User: How does a small helical binder grip a site where greasy and aromatic side chains lie among charged ones? The target is a tetratricopeptide repeat protein from Streptomyces.

Target sequence: MSTGHSPQGSRPEPTVAPQTPAPCTPADDTTAAQQEATKSELLRLYWFIHVRLRQNHSSEGDWERLGRMTGRGEAAIELGRLDAARTEFERLREMAQQWSDHPEYRQAVEGQA

Starting binder: QDEYYEFYMAISEQLRKGGKYTLQALKSLARMLAVVIRNVPPSSPVRRNLTNLRRTVLRKIKKLEAA

Predicted structure:
Amino acid sequence: MSTGHSPQGSRPEPTVAPQTPAPCTPADDTTAAQQEATKSELLRLYWFIHVRLRQNHSSEGDWERLGRMTGRGEAAIELGRLDAARTEFERLREMAQQWSDHPEYRQAVEGQA
Amino acid sequence: QDEYYEFYMAISEQLRKGGKYTLQALKSLARMLAVVIRNVPPSSPVRRNLTNLRRTVLRKIKKLEAA
């Protein structure tokens, strides 16, 4: 059995140094809950604008602008850069202002709590 | 969150209505679906629904690009 073998050599097997928990745990602007909430806000804002662009037969330029802002916003959220994502949200909100009189505007732009 | 299921239903209804989508609108939609899918837990049934929906959108894009 395991009798009298594998003597503890002088191999220094240092005790595993502090294995800190995953860095994504500390409270910063990249927490998973903040990322999920921010992606939900992106979704609501995107869909509001999407439907408006469809109903108004908007130009390809408008669709390209929506796509670029949405893509940059999503990338920023994935990288945990919520300040950069907020910048894209402000651009999307500016685009949505064309329909500020729409009954769903406030919920889409402000994200009802 | 139920928001993802509601999003899936809203897109499905828009696609079922048969209204014509421009290529750029479909590309925008496919991009947003990818974002949503990455945010939904892998075990959730709505993720499968969203994935299938995105595949449908990509097929429509391919058809339009081929025409």

Expert: It has to cover the nonpolar patch, around target Leu43, Tyr46, Trp47 and Trp63, without burying nearby charges that lack partners. All structures and outcomes here are computed by a prediction model, and none is confirmed by experiment. Each variant is made from the baseline, the best design so far, and compared with it.

User: Binder Leu29 rests against target His50 and makes a backbone hydrogen bond to target Tyr46. What does Leu29→Tyr do?

Expert: Predicted binding is greatly reduced. The variant has no reliable docked position, so its contacts are unknown. A rigid ring may not fit where leucine does.

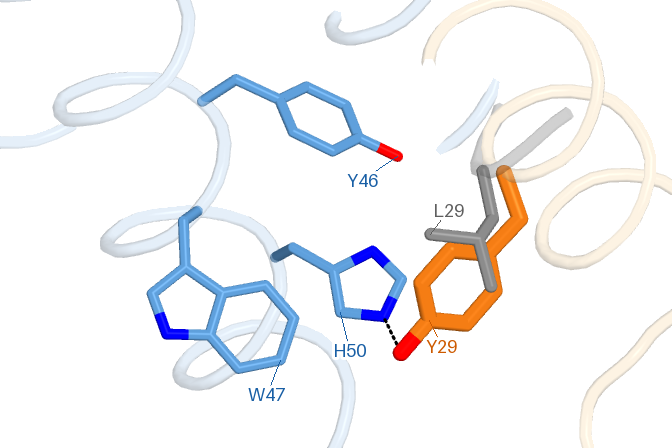
Leu29→Tyr near target Tyr46, Trp47 and His50, with the old side chain gray, the new one orange and target residues blue. Each close-up shows one of several predicted models, with close polar atoms joined by dashes; the text goes by what most predictions agree on, which may be fewer bonds.

User: Binder Met32 lies against target Leu42, Leu43 and Tyr46. What about Met32→Leu?

Expert: The variant is expected to be a weaker binder. Leucine keeps target Leu43 and Tyr46 but loses Leu42. Methionine's unbranched, flexible chain probably follows this surface more closely.

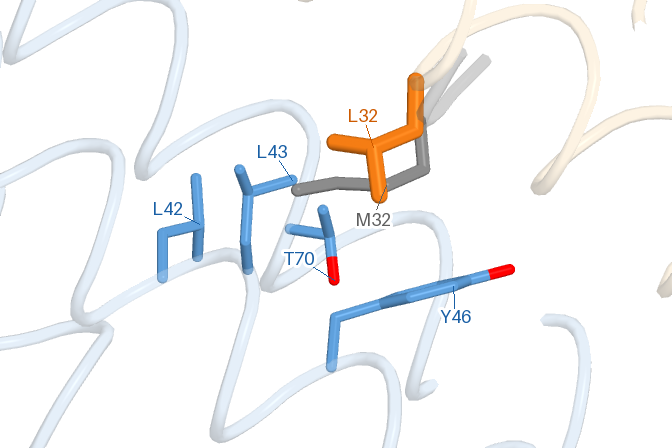
Met32→Leu with target Leu42, Leu43, Tyr46 and Thr70.

User: Suppose Phe7→Leu, Ser28→Gly and Leu29→Ala come together. Binder Phe7 covers target Leu43 and Trp47, Ser28 and Leu29 hydrogen-bond to target Tyr46, and Leu29 meets target His50.

Expert: That ranks far worse, and no convincing complex emerges. Each edit shrinks an interface side chain, and glycine can loosen a helix, but the blame cannot be assigned to any one.

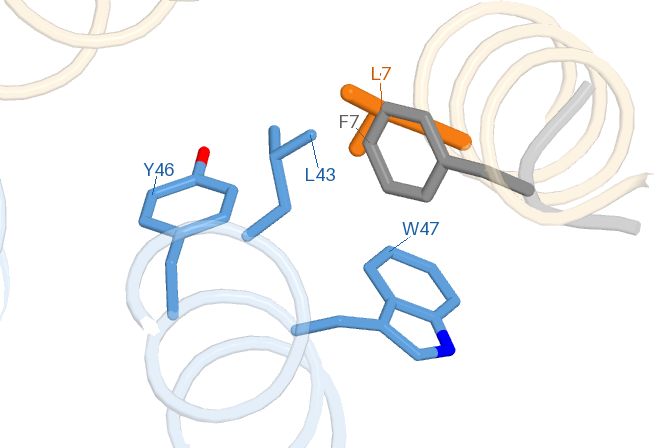
Phe7→Leu with target Leu43, Tyr46 and Trp47.

User: Binder Ala25 touches target Trp63. How does Ala25→Phe fare?

Expert: It is predicted to be very harmful. The binder's placement becomes uncertain, perhaps because a ring crowds a spot where a methyl group allows close approach.

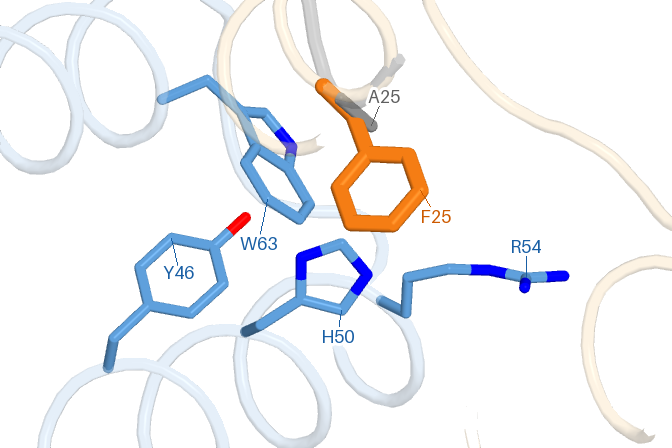
Ala25→Phe overlaid on the baseline pose, with target Tyr46, His50, Arg54 and Trp63.

User: What about Leu29→Asn, at the binder residue that contacts target Tyr46 and His50?

Expert: Predicted binding is sharply reduced, with no dependable pose. Asparagine is near leucine in size but polar and less suited to helices, so this position probably needs more than the right bulk.

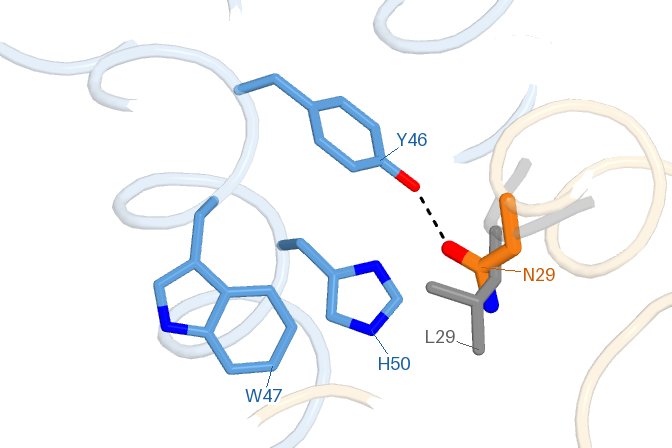
Leu29→Asn with target Tyr46, Trp47 and His50.

User: Take Arg31→Ser, Met32→Ile and Arg38→Glu together. Binder Arg31 grazes target Gly67 and Gly71, Met32 contacts target Leu42, Leu43 and Tyr46, and Arg38 forms salt bridges with target Glu74 and Glu78.

Expert: This is expected to be a much weaker binder, and it finds no settled position. Glutamate could repel the target's glutamates, and branched isoleucine could fit poorly, but neither effect is isolated.

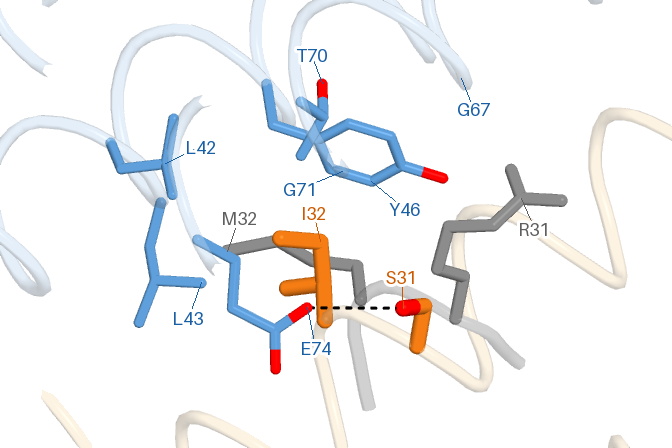
Met32→Ile and Arg31→Ser with target Leu42, Leu43, Tyr46, Gly67, Thr70, Gly71 and Glu74.

User: And Arg38→Lys alone, where the binder's arginine pairs with target Glu74 and Glu78?

Expert: Predicted binding is improved, and Lys38 enters the baseline. Lysine keeps the positive charge and the salt bridge to target Glu74, though not the one to Glu78. The contacts do not explain the gain.

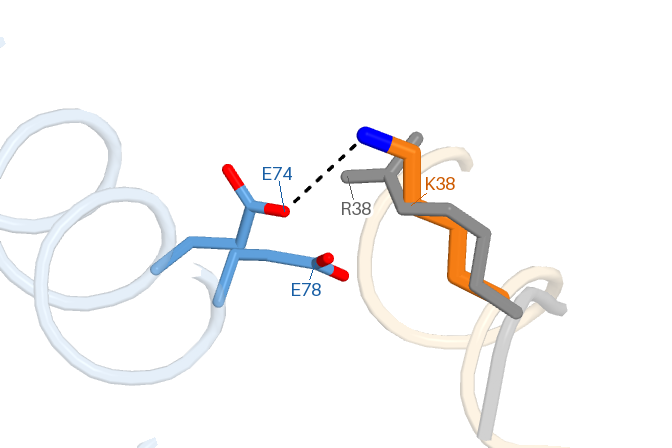
Arg38→Lys with target Glu74 and Glu78.

User: Binder Ala10 sits against target Trp47. What happens with Ala10→Tyr?

Expert: The variant is expected to be a much stronger binder and becomes the baseline. Tyrosine contacts target Trp47 and also Val51, probably covering nonpolar surface that alanine leaves open.

The surroundings shift too. Binder Phe7 and Ser28 gain packing against target Tyr46, and binder Met32 reaches target Thr70. Binder Ile11 and Gln14 leave target Trp47, and Ser28 loses its backbone hydrogen bond to Tyr46.

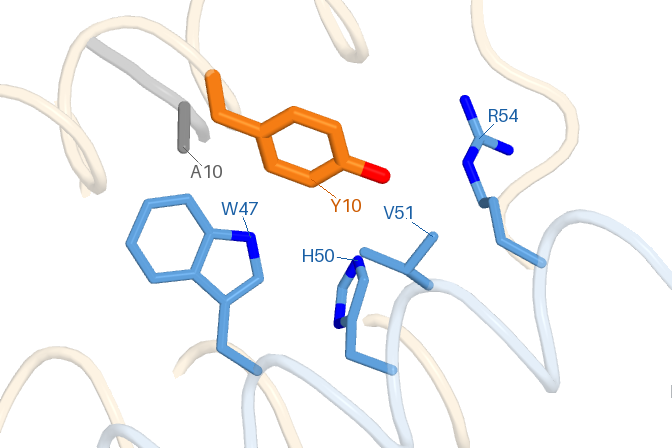
Ala10→Tyr with target Trp47, His50, Val51 and Arg54.

User: Lys20, in a binder loop, only brushes target Arg54. What does Lys20→Phe do?

Expert: It ranks far worse, without a trustworthy docked structure. So faint an original contact does not explain the size of the drop.

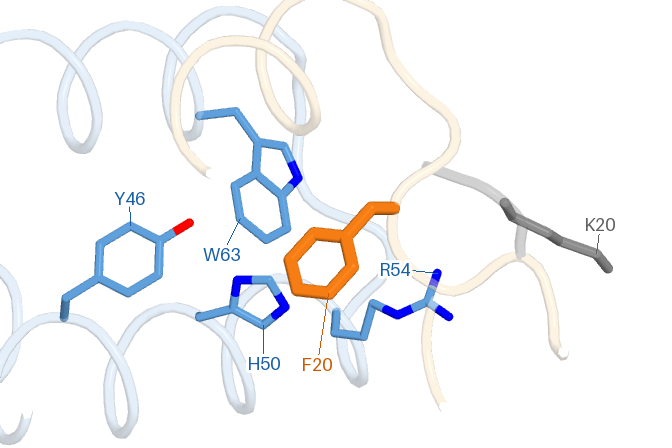
Lys20→Phe overlaid on the baseline pose, with target Tyr46, His50, Arg54 and Trp63.

User: How about Ala25→Val, at the binder's contact with target Trp63?

Expert: That is predicted to be very harmful, and the docking is unresolved. Valine branches right beside the backbone, which may both crowd this close contact and strain the helix.

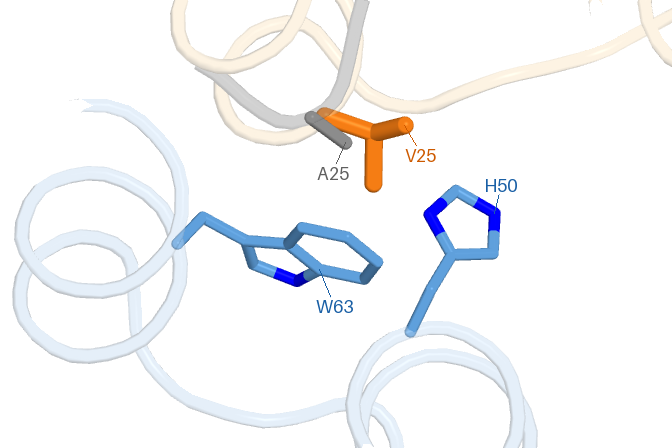
Ala25→Val with target His50 and Trp63.

User: Binder Tyr10 now covers target Trp47 and Val51. What about Tyr10→Glu?

Expert: Predicted binding is greatly reduced. Glutamate touches and hydrogen-bonds to target Trp47 but misses Val51, while binder Phe7 and Ser28 lose their packing against target Tyr46. A charged group seems a poor substitute for a broad ring here.

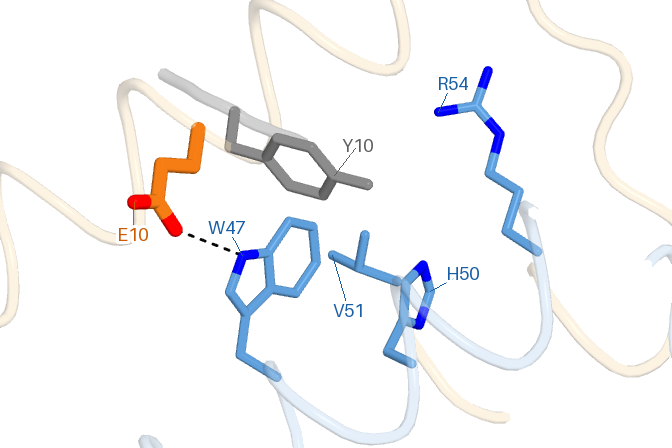
Tyr10→Glu with target Trp47, His50, Val51 and Arg54.

User: And Tyr10→Leu, facing the same target Trp47 and Val51?

Expert: This also ranks far worse. Leucine keeps target Trp47 but not Val51, and the same packing against target Tyr46 disappears. Since alanine, glutamate and leucine all trail tyrosine, the ring's reach and flat face probably matter more than greasiness alone.

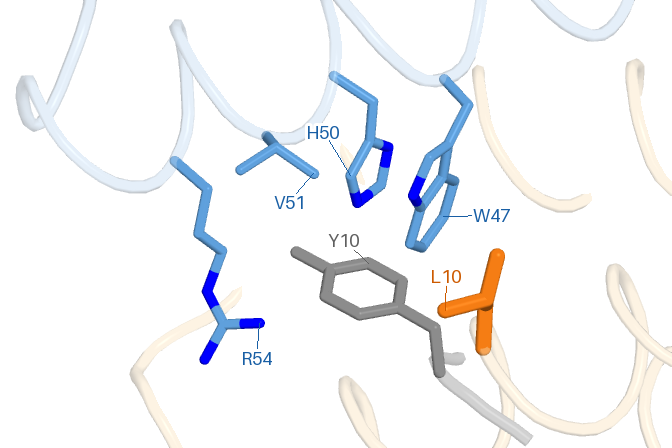
Tyr10→Leu with target Trp47, His50, Val51 and Arg54.

User: Consider Lys20→Glu, Met32→Phe and Asn49→Gln together. Binder Lys20 skims target Arg54, Met32 contacts target Leu42, Leu43, Tyr46 and Thr70, and Asn49 has no lasting target contact.

Expert: The combination is expected to be a weaker binder. Phe32 keeps methionine's partners, Glu20 only grazes target Arg54 and His57, and Gln49 stays out of the interface. Binder Ser28 shifts its packing from target Tyr46 to Trp63, so the fit may be disturbed, but no single edit can be blamed.

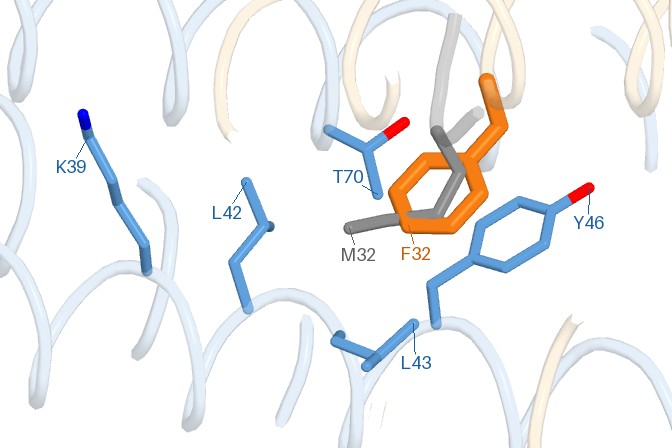
Met32→Phe with target Lys39, Leu42, Leu43, Tyr46 and Thr70.

User: What does Ala25→Tyr do, where the binder's alanine meets target Trp63?

Expert: It ranks worse. Tyrosine lies against target His50, Arg54 and Trp63 and hydrogen-bonds to His50, but binder Tyr21 loses its hydrogen bond to His50 and its packing on His50 and Arg54. The new ring seems to displace a useful neighbor. Its hydroxyl may help it keep a pose where phenylalanine and valine do not, yet alanine outranks them all.

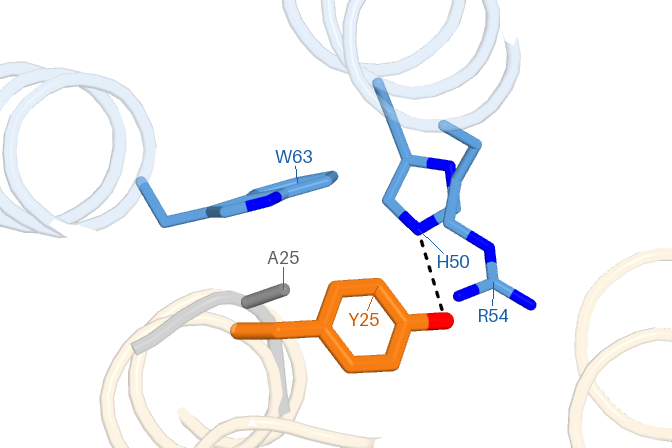
Ala25→Tyr with target His50, Arg54 and Trp63.

User: In the present baseline, binder Leu29 makes a backbone hydrogen bond to target Tyr46. How does Leu29→Tyr fare here?

Expert: Predicted binding is again greatly reduced, with no credible pose. The edits at binder positions 10 and 38 apparently do not make room for this ring.

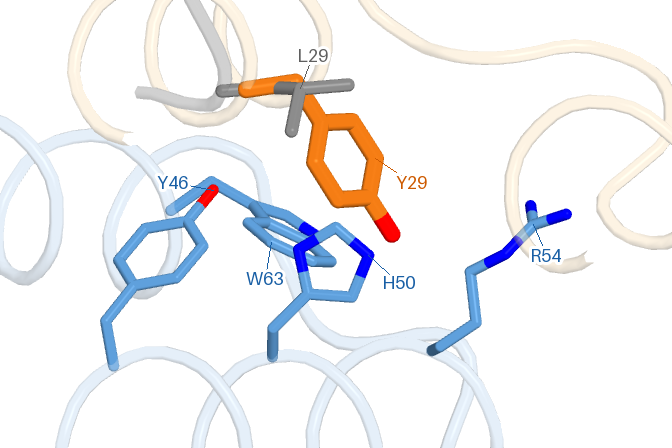
Leu29→Tyr overlaid on the baseline pose, with target Tyr46, His50, Arg54 and Trp63.

User: Binder Gln24 lies against target Glu60, Trp63 and Glu64, with a backbone hydrogen bond to Glu60. What about Gln24→Glu?

Expert: Predicted binding is essentially unchanged, and the baseline keeps glutamine. Glutamate preserves all those contacts. The similar shape and the backbone bond may matter more than charge, with water perhaps screening the neighboring acids.

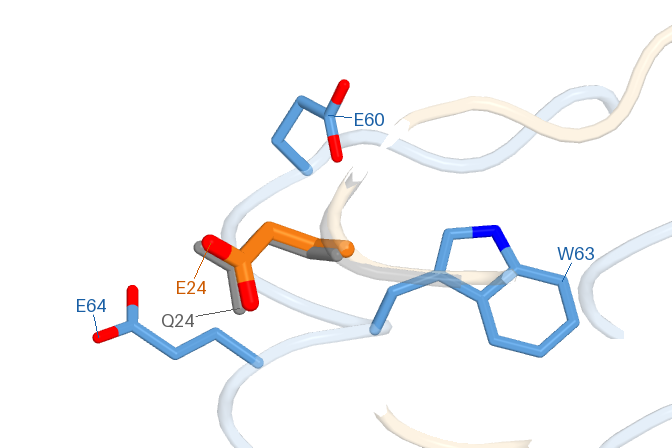
Gln24→Glu with target Glu60, Trp63 and Glu64.

User: Binder Phe7 contacts target Leu43, Tyr46 and Trp47. What happens with Phe7→Gln?

Expert: It is predicted to be very harmful. Glutamine touches and hydrogen-bonds to target Trp47 but gives up Leu43 and Tyr46, and binder Glu3 loses its salt bridge to target Arg44. A polar link probably cannot replace a ring spanning this nonpolar patch.

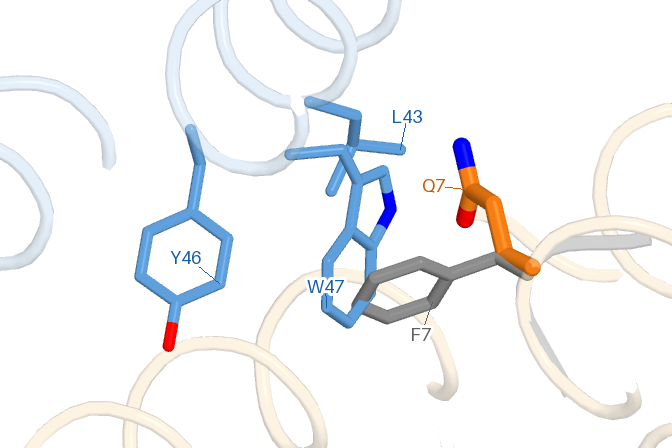
Phe7→Gln with target Leu43, Tyr46 and Trp47.

User: Take Glu3→Leu, Arg31→Pro and Asn39→Leu together. Binder Glu3 touches target Leu43 and pairs with target Arg44. Binder Arg31 touches target Gly71 and hydrogen-bonds to the backbone of target Gly67. Binder Asn39 contacts target Glu36 and Lys39, hydrogen-bonding to the Glu36 backbone.

Expert: This is expected to be a stronger binder, and all three edits enter the baseline. Leu3 rests on target Leu43 and Trp47, Pro31 on target Thr70, Gly71 and Glu74, and Leu39 on target Glu36 and Lys39. Binder Leu29 gains packing against target Tyr46 and His50.

Added nonpolar contact may outweigh the lost polar bonds, even though proline often bends a helix. The credit cannot be divided among the edits.

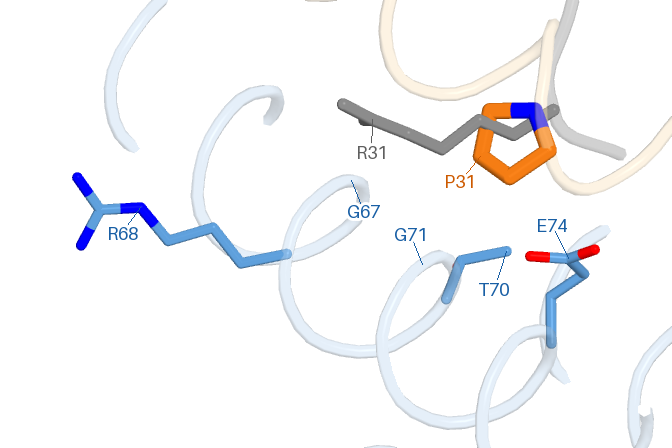
Arg31→Pro with target Gly67, Arg68, Thr70, Gly71 and Glu74.

User: Which design is best overall?

Expert: The one carrying Glu3→Leu, Ala10→Tyr, Arg31→Pro, Arg38→Lys and Asn39→Leu. It ranks far better than the start, and its interface is predicted with confidence.

Final binder: QDLYYEFYMYISEQLRKGGKYTLQALKSLAPMLAVVIKLVPPSSPVRRNLTNLRRTVLRKIKKLEAA

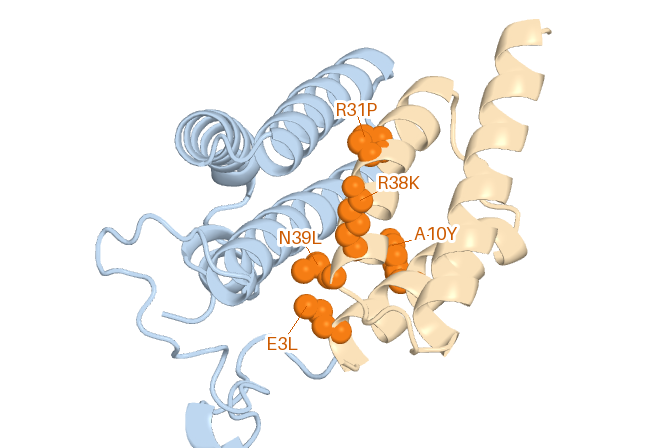
The whole final complex, with the target pale blue, the binder pale orange and side chains that differ from the start as orange spheres.

User: What does this target want from a binder?

Expert: The predictions favor aromatic cover around target Trp47, from binder Phe7 across target Leu43 and Tyr46 and from binder Tyr10 reaching target His50 and Val51. On the binder's second helix, they favor small alanine at 25 against target Trp63, leucine at 29 beside target Tyr46 and His50, and flexible methionine at 32 over target Leu42 and Leu43.

Around that core, the best design hydrogen-bonds through binder Ser28 to target Tyr46 and binder Tyr21 to target His50, though neither is edited alone. Lysine is preferred to arginine at binder position 38, facing target Glu74 and Glu78, and position 24 accepts glutamine or glutamate. Leu3, Pro31 and Leu39 are supported only as a set.

The predictions disfavor giving up the rings at binder positions 7 and 10, enlarging 25, placing tyrosine or asparagine at 29, leucine at 32, or phenylalanine at 20. A new hydrogen bond is not expected to help here when it costs existing nonpolar packing.